Binder variants against an FGAM synthase-like amidotransferase

Our target is a phosphoribosylformylglycinamidine (FGAM) synthase-like amidotransferase family enzyme from Actinomycetes, and the chain shown may be one domain of it.

Target sequence: MLCESHLLPGALLPNAGLHFVCRDQRLRVENAETAWTSEYNEGQELVIPVKNRDGRYTADRETLIELADSGRIVARYLDLNPNGSLDDIAGICNEAGNVVGLMPHPEHAVESLTGPSTDGLGFFTSIVKRLVNA

Starting binder, the first parent: QIILIFPFDDSEFVITIEPVKGKDGRDRIVIKVTVRDPDGDDKPSSSRFLNPDDDSTSVEELLRLLLDLMELLKR

Structure prediction before any mutation:
Amino acid sequence: MLCESHLLPGALLPNAGLHFVCRDQRLRVENAETAWTSEYNEGQELVIPVKNRDGRYTADRETLIELADSGRIVARYLDLNPNGSLDDIAGICNEAGNVVGLMPHPEHAVESLTGPSTDGLGFFTSIVKRLVNA
Amino acid sequence: QIILIFPFDDSEFVITIEPVKGKDGRDRIVIKVTVRDPDGDDKPSSSRFLNPDDDSTSVEELLRLLLDLMELLKR
């Protein structure tokens, strides 16, 4: 999926255990410099829903090393890896930080009444600020 | 352009946001959502415009547009 768009390396495979994953998941922001994450702080811990069948990120070892070394891992899962993603990767970006692939659903964590938290708001406030300030 | 890609079910949403110039020379924002299926067939995309000059661009307006587009394309 990600690899086929040629925008980001790697692929999303069926979740480990071959079942639908639906849970409120703890994450750590690993890169707060991307277009979608600039409102967060590096190391910030979030709770955002994961809801998918094909969320297992995979790539060859060289690609995983390059992602980590170049700061292109945007988020990692904390406490529990819900889908078997390599290196606990929950999201990655391109070198410029304007393309982000993200397995959690921040749009479901924007209101406390309908979601587990408001921790997903920062993805959208990051974009709004970029659009207004452009 | 700014792109967010995320999976749902066995497919993925591709959200593209970019500034464009309107016919009158004013800046506008195009928000486009595409669904990519695992079978290699893309479903039709759908777009909305956001005009930052007519109202303060807000997280609520962006979220409403995105959620509407995503719900439309799931059908």

No one has measured affinity for any of these designs: every structure and every outcome in this talk is a computed prediction.

1. We begin with Ile2 to Asn, Phe6 to Leu, Leu62 to Ile and Leu66 to Ile. Relative to the parent, this set is predicted to favor complex formation strongly, and it becomes the new parent. In the binder's first strand, Ile2 lies against target residues Ala35, Trp36, Ile127 and Arg130, while Asn2 keeps only Trp36 and Ile127. Residue 6 leaves His105 and Glu107 for Leu102 and Pro106. In the binder's helix, Ile62 keeps Val128 but gives up Phe124 and Ile127, and Ile66 stays on Phe124. Leu6 now has more nonpolar neighbors, which may help, but the four mutations can't be separated.

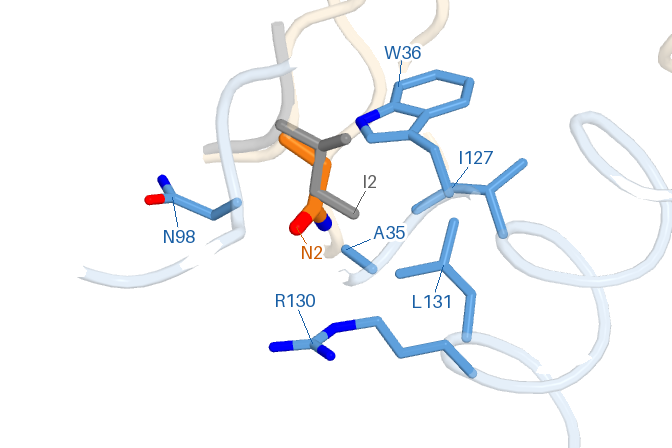
Close-up of Ile2 to Asn, with the old side chain in gray, the new one in orange and target residues, including Trp36 and Ile127, in blue. In every panel, a dashed line is a polar contact in that particular model; a bond that most other predictions lack is treated as absent in the text.

2. Next is Leu67 to Thr, in the helix. The variant shows essentially unchanged predicted binding, so the parent stays. Leu67 rests against target Glu107, and so does the smaller Thr67. Around it, binder Leu4 loses Leu102 and Phe124, and Pro7 trades His105 for Leu2 and Leu12. A charged neighbor like Glu107 probably offers a greasy side chain little, so trimming it costs little.

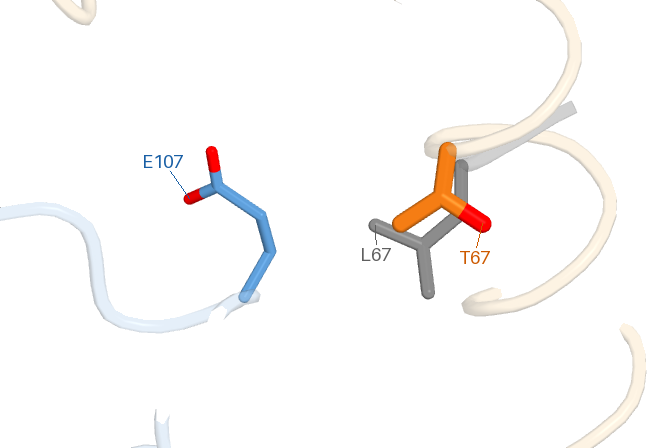
Close-up of Leu67 to Thr, with target residue Glu107.

3. Now Leu6 to Ile together with Pro38 to Lys. Carrying both, the complex is predicted to be about as stable as the parent, which we keep. Ile6 still sits on target Pro106 but exchanges Leu102 for His105. Residue 38, in a loop, makes only light contact either way: Pro near Glu4, Lys near Met1. Leu and Ile are alike in size and greasiness, which may be why the swap at 6 is tolerated.

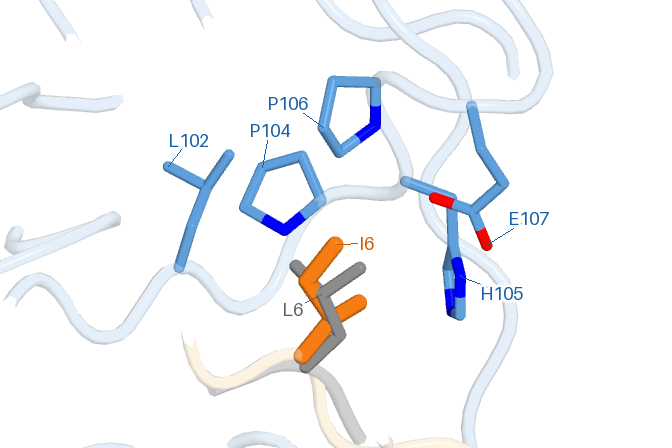
Close-up of Leu6 to Ile, with target residues Leu102, His105 and Pro106 among those drawn.

4. What we model here is Pro19 to Arg, in the binder's second strand, and it appears to enhance binding. This variant is the new parent. Pro19 can only lean on target Leu131, near the end of the target chain. Arg19 keeps that contact, and its side chain adds a hydrogen bond to the backbone of Leu131. Ile29 of the binder lets go of Leu131 in exchange. The likely reason for the predicted gain is that new hydrogen bond, which proline's side chain cannot make.

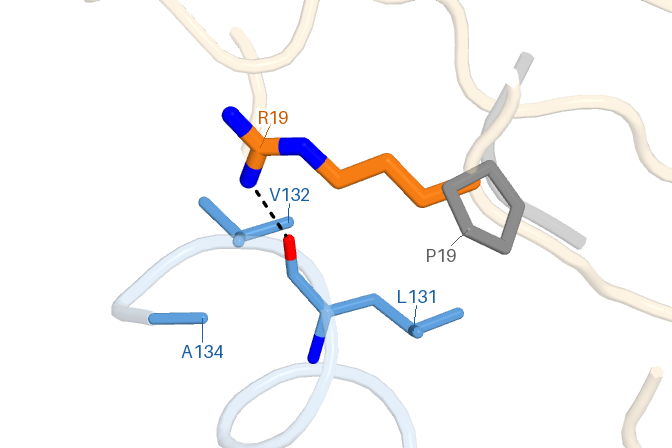
Close-up of Pro19 to Arg, with target residues Leu131, Val132 and Ala134.

5. Asp55 to Glu, in a loop. Predicted binding outlook: likely neutral, and the parent stays. Neither side chain has a steady contact with the target. Both are negatively charged and differ only slightly in length, so there is little here for the target to notice.

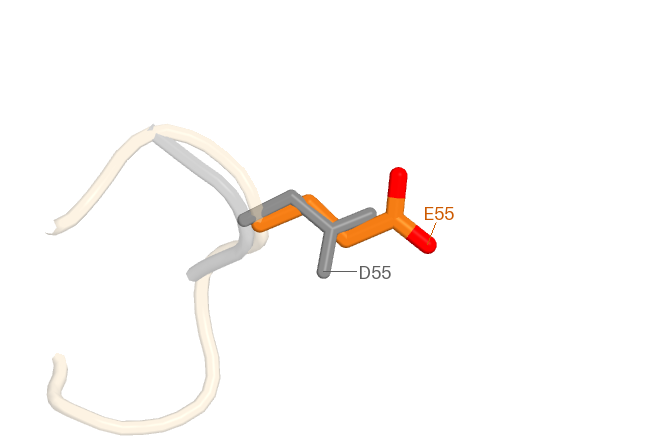
Close-up of Asp55 to Glu, where no target residue is close enough to be drawn.

6. Back to the first strand, with Ile5 to Leu and Pro7 to Ile. For this variant, the predicted strength of binding shrinks, so it is not carried forward. Leu5 keeps its backbone hydrogen bonds with target Val100 and Leu102, but its side chain moves from Leu7 to Leu8. Ile7 gives up its packing against Met103 and His105 for Leu12, while its backbone gains hydrogen bonds to Leu102 and His105. Elsewhere Phe8 picks up His105 and Arg36 loses Ser5. Contacts are gained as well as lost, so they don't explain the drop.

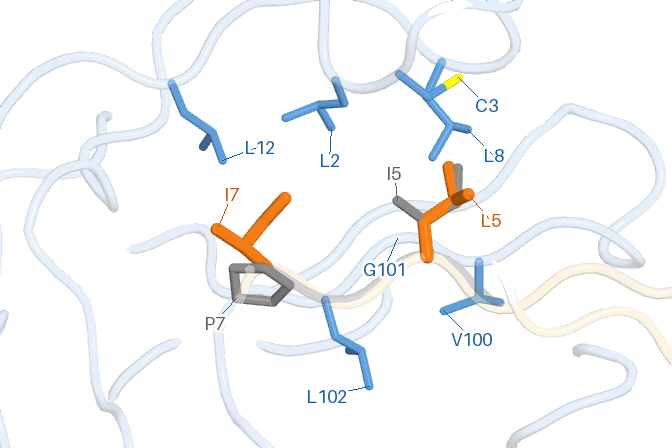
Close-up of Ile5 to Leu and Pro7 to Ile, with target residues Leu8, Leu12, Val100 and Leu102 among those drawn.

7. Four mutations at once: Asn2 to Tyr, Ile17 to Phe, Ile29 to Val and Ser58 to Val. Relative to the parent, they are predicted to disfavor complex formation, and the parent stays. Tyr2 spreads over target Ala35, Trp36, Asn98, Ile127, Arg130 and Leu131, far more than Asn2 covers. Phe17 keeps Trp36 and Ile127 but swaps Leu131 for Phe124. Val29 settles on Leu131, and Val58 only grazes Thr125 and Val128. Yet the whole pose shifts, and binder Ile3 loses its backbone hydrogen bond to Trp36. The bulk of the new aromatic rings may be pushing the binder out of place, though we can't say which mutation matters.

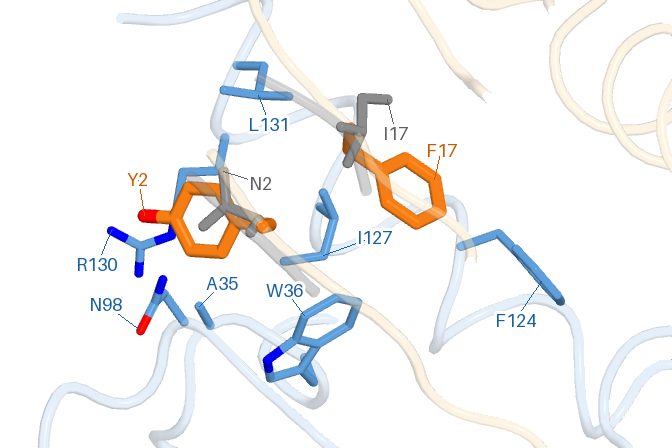
Close-up of Asn2 to Tyr and Ile17 to Phe, with target residues Trp36, Phe124, Ile127 and Leu131 among those drawn.

8. A single mutation in the helix, Leu63 to Ile. This variant shows improved predicted binding and is the new parent. Leu63 sits against target Val110 and Phe124. Ile63 keeps Phe124, drops Val110, and reaches Leu121, Thr125 and Val128. In the strands, Arg19 now meets Ala134, and Ile29 meets Leu131 and Val132. Both side chains are the same size and equally greasy, so the branched shape of Ile probably suits this mostly nonpolar patch better.

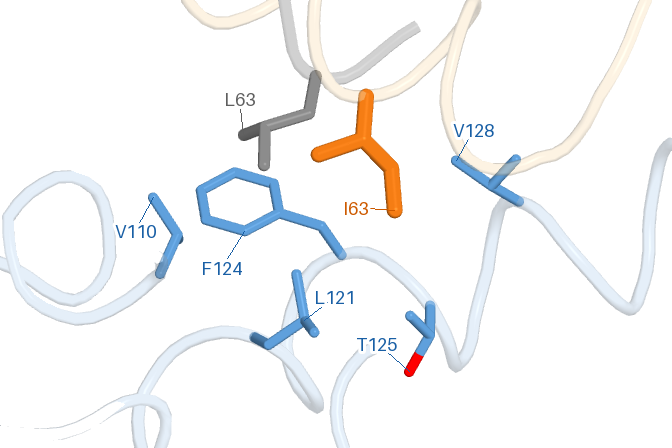
Close-up of Leu63 to Ile, with target residues Val110, Leu121, Phe124, Thr125 and Val128.

9. Ile17 to Val, paired with Pro52 to Leu. Carrying both, the complex is predicted to be more stable than the parent, and this variant takes over as parent. Val17 holds on to target Trp36 and Leu131 but releases Ile127. Leu52, in a loop where Pro had no steady contact, brushes Val132. Meanwhile the Arg19 side chain gains a hydrogen bond to the backbone of Ala134. That extra bond may contribute, but the two mutations are not tested apart.

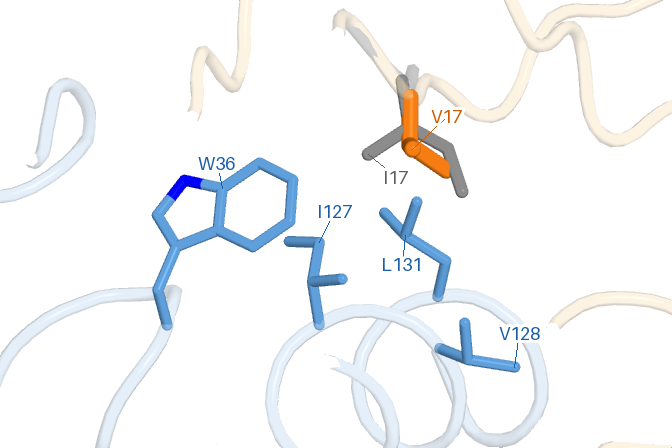
Close-up of Ile17 to Val, with target residues Trp36, Ile127, Val128 and Leu131.

10. Asp39 to Asn, with Asp55 to Glu again. What we model appears to leave binding unaffected, and the parent stays. Both positions are in loops without steady target contact, before and after. Asn39 removes a negative charge, but probably too far from the target to matter.

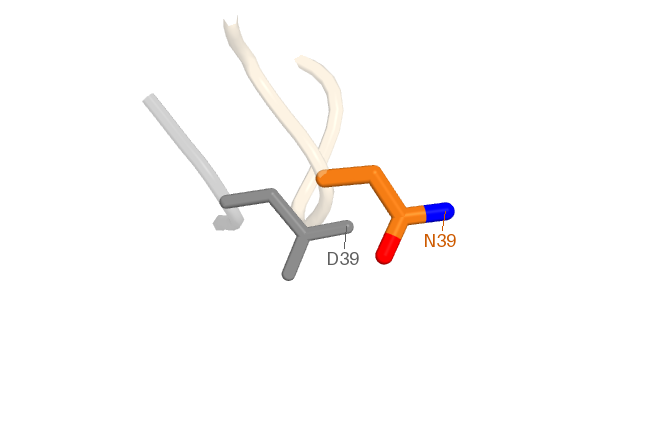
Close-up of Asp39 to Asn, where no target residue is close enough to be drawn.

11. Arg19 to His. Predicted binding outlook: likely neutral, with the parent kept. In the parent, the Arg19 side chain hydrogen-bonds to the backbone of target Leu131, Val132 and Ala134. His19 keeps only the bond to Leu131, but rests against both Leu131 and Ala134. His is polar too, and what it retains may be enough.

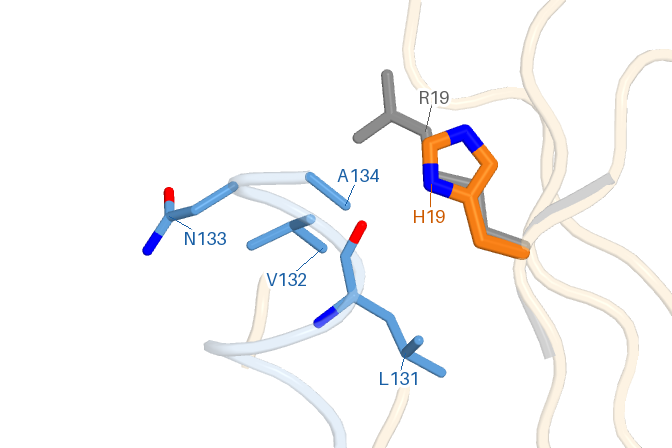
Close-up of Arg19 to His, with target residues Leu131, Val132, Asn133 and Ala134.

12. Lys43 to Leu, once more with Asp55 to Glu. For this variant, the predicted strength of binding persists, and the parent is unchanged. A positive charge becomes a greasy side chain, which at an interface could matter a great deal. Here neither loop position has steady contact with the target, which is probably why nothing moves.

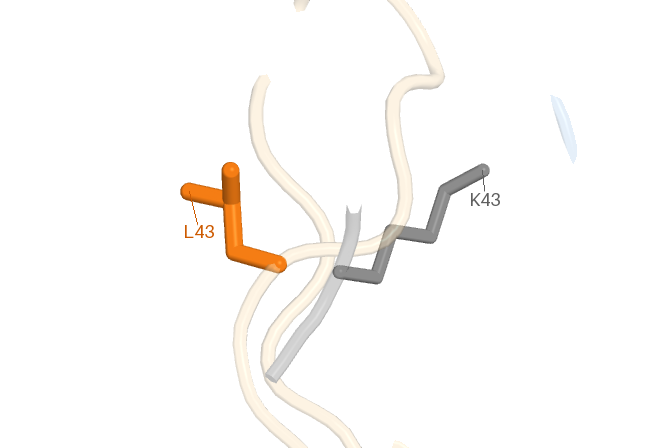
Close-up of Lys43 to Leu, where no target residue is close enough to be drawn.

13. Ile3 to Ala, in the first strand. Relative to the parent, this mutation is predicted to leave complex formation about where it was, so the parent stays. The backbone of residue 3 keeps its hydrogen bonds to target Trp36, Asn98 and Val100, and even the small Ala side chain still meets Val99. Further off, Val17 loses Trp36 and Ile63 loses Val128. The backbone probably matters more than the side chain here, since the mutation leaves its bonds intact.

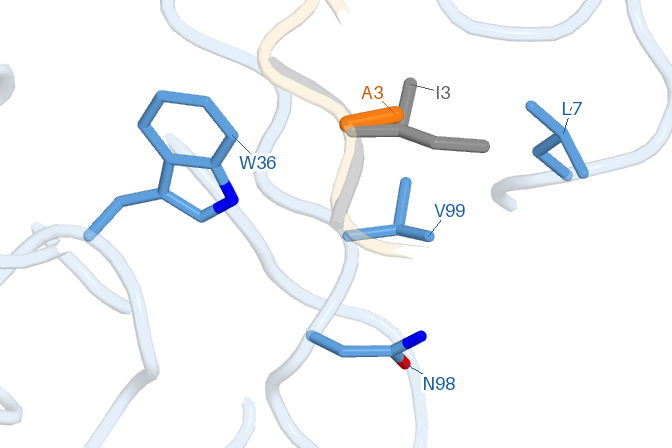
Close-up of Ile3 to Ala, with target residues Leu7, Trp36, Asn98 and Val99.

14. Met70 to Gln, near the end of the helix. This variant shows much reduced predicted binding, and we keep the parent. Met70 lies on target Glu107. Gln70 does too, and it adds hydrogen bonds to Glu107 and His108, which on paper looks like a gain. Elsewhere binder Leu4 loses Leu102 and Phe124, but it loses them in the Thr67 variant as well, where the prediction holds steady. So the contacts don't explain the size of this drop.

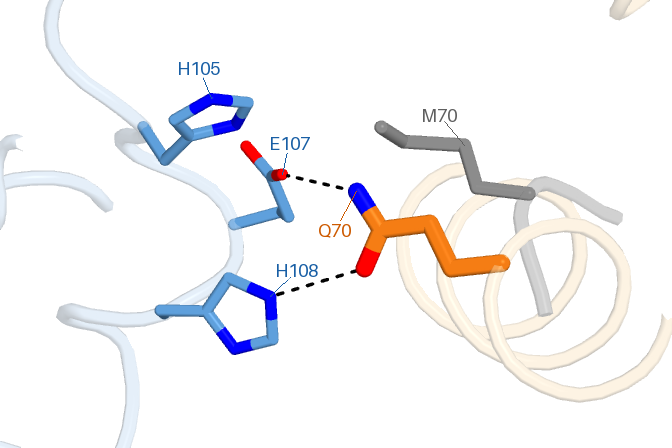
Close-up of Met70 to Gln, with the old binder laid onto the new pose and target residues His105, Glu107 and His108.

15. Leu67 to Phe. Carrying it, the complex is predicted to be about as stable as the parent, which stays. Leu67 touches target Glu107 and Phe124; Phe67 keeps both and adds Val110. With Thr also tolerated here, this position seems insensitive to side-chain size.

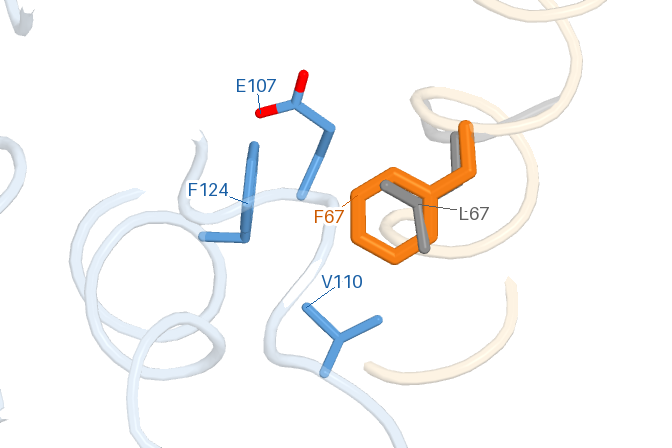
Close-up of Leu67 to Phe, with target residues Glu107, Val110 and Phe124.

16. Arg19 to Tyr, with Arg36 to Lys. What we model appears to impair binding severely, and the parent stays. Tyr19 still leans on target Leu131 but loses every hydrogen bond Arg19 makes to the backbone of Leu131, Val132 and Ala134. Lys36, in the third strand, sits loosely near Glu4 and Ser5, where Arg36 packs against Ser5. The lost hydrogen bonds are a likely part of the cause, since His19 keeps one and holds steady, but Lys36 may share the blame.

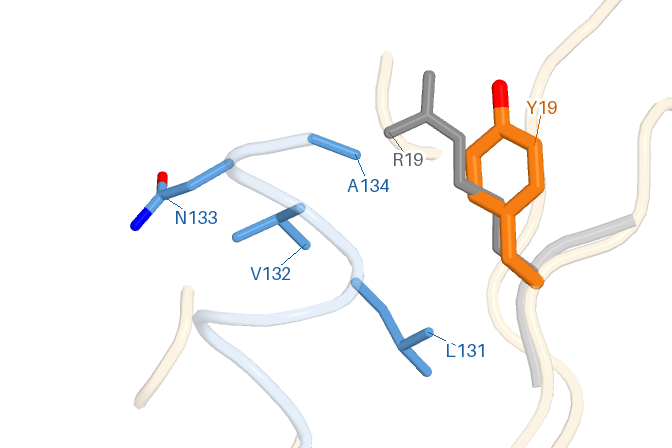
Close-up of Arg19 to Tyr, with target residues Leu131, Val132, Asn133 and Ala134.

17. Asn2 to Gln, Leu4 to Phe, Leu6 to Ile and Leu52 to Gln. Predicted binding outlook: strongly negative, so none is carried forward. Gln2 adds target Ala35 and Asn98 to Trp36 and Ile127. Phe4 keeps Trp36, Val100 and Leu102, and trades Phe124 for Pro106 and Phe123. Ile6 swaps Leu102 for His105, and Gln52 loses the light touch on Val132. Nearby, Pro7 leaves Met103 and His105. The larger Phe4 may crowd its surroundings, but the mutations come as a group and none can be singled out.

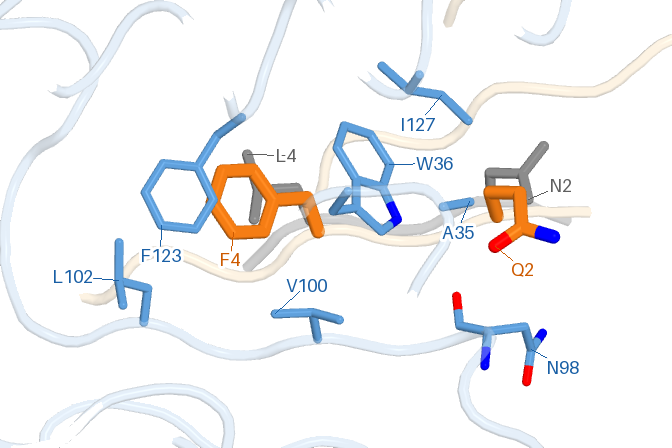
Close-up of Leu4 to Phe and Asn2 to Gln, with target residues Trp36, Val100, Leu102 and Phe123 among those drawn.

18. Glu18 to Ile, in the second strand. For this variant, the predicted strength of binding holds about level, and the parent stays. Both side chains only skim target Leu131. With so little contact to begin with, exchanging a charge for a greasy group probably changes little.

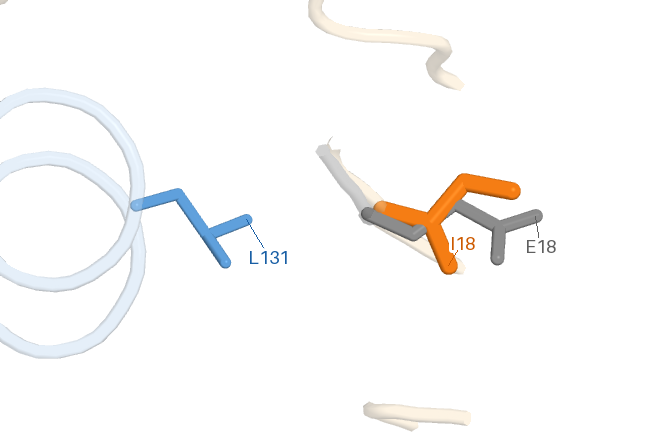
Close-up of Glu18 to Ile, with target residue Leu131.

The best design overall is therefore the parent set in trial 9, with Asn2, Leu6, Val17, Arg19, Leu52, Ile62, Ile63 and Ile66. It is predicted to bind far better than the starting binder.

Best design: QNILILPFDDSEFVITVERVKGKDGRDRIVIKVTVRDPDGDDKPSSSRFLNLDDDSTSVEEIIRLILDLMELLKR

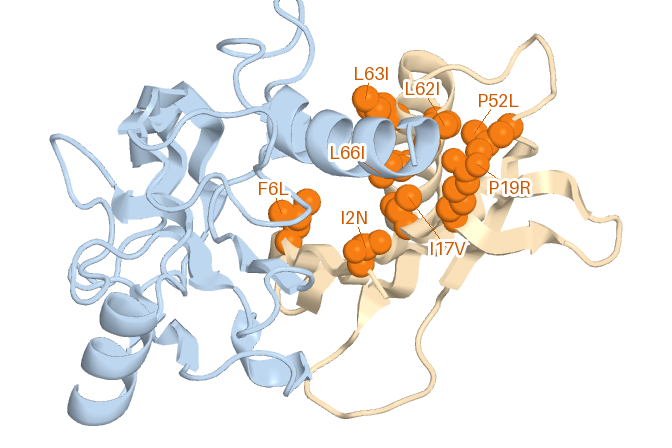
The whole final complex, with the target in pale blue, the binder in pale orange and the side chains that differ from the start as orange spheres.

So what does this target want from a binder, as far as the predictions go?

They favor a first strand whose backbone pairs with target Asn98, Val100 and Leu102. Along it, keep Asn2, Leu4, Ile5 and Pro7: every replacement tried there sits in a losing group, though no single mutation is proven guilty. Position 6 takes Leu or Ile, and position 3 tolerates Ala.

In the second strand, position 19 favors a side chain that hydrogen-bonds to the target backbone around Leu131. Arg does this, His does it in part, and Tyr does not. Position 17 suits a modest greasy residue such as Val beside Trp36 and Leu131; Phe appears only in a losing group.

On the helix, the clearest preference is Ile at 63, against Phe124 and its nonpolar neighbors. Keep Met70, because Gln alone is predicted to be costly, for reasons the contacts don't show. Position 67 is forgiving.

Avoid judging a mutation by added contacts alone: Tyr2 and Gln70 both gain them in variants predicted to be worse. And expect little from loop positions 39, 43 and 55, which never reach the target.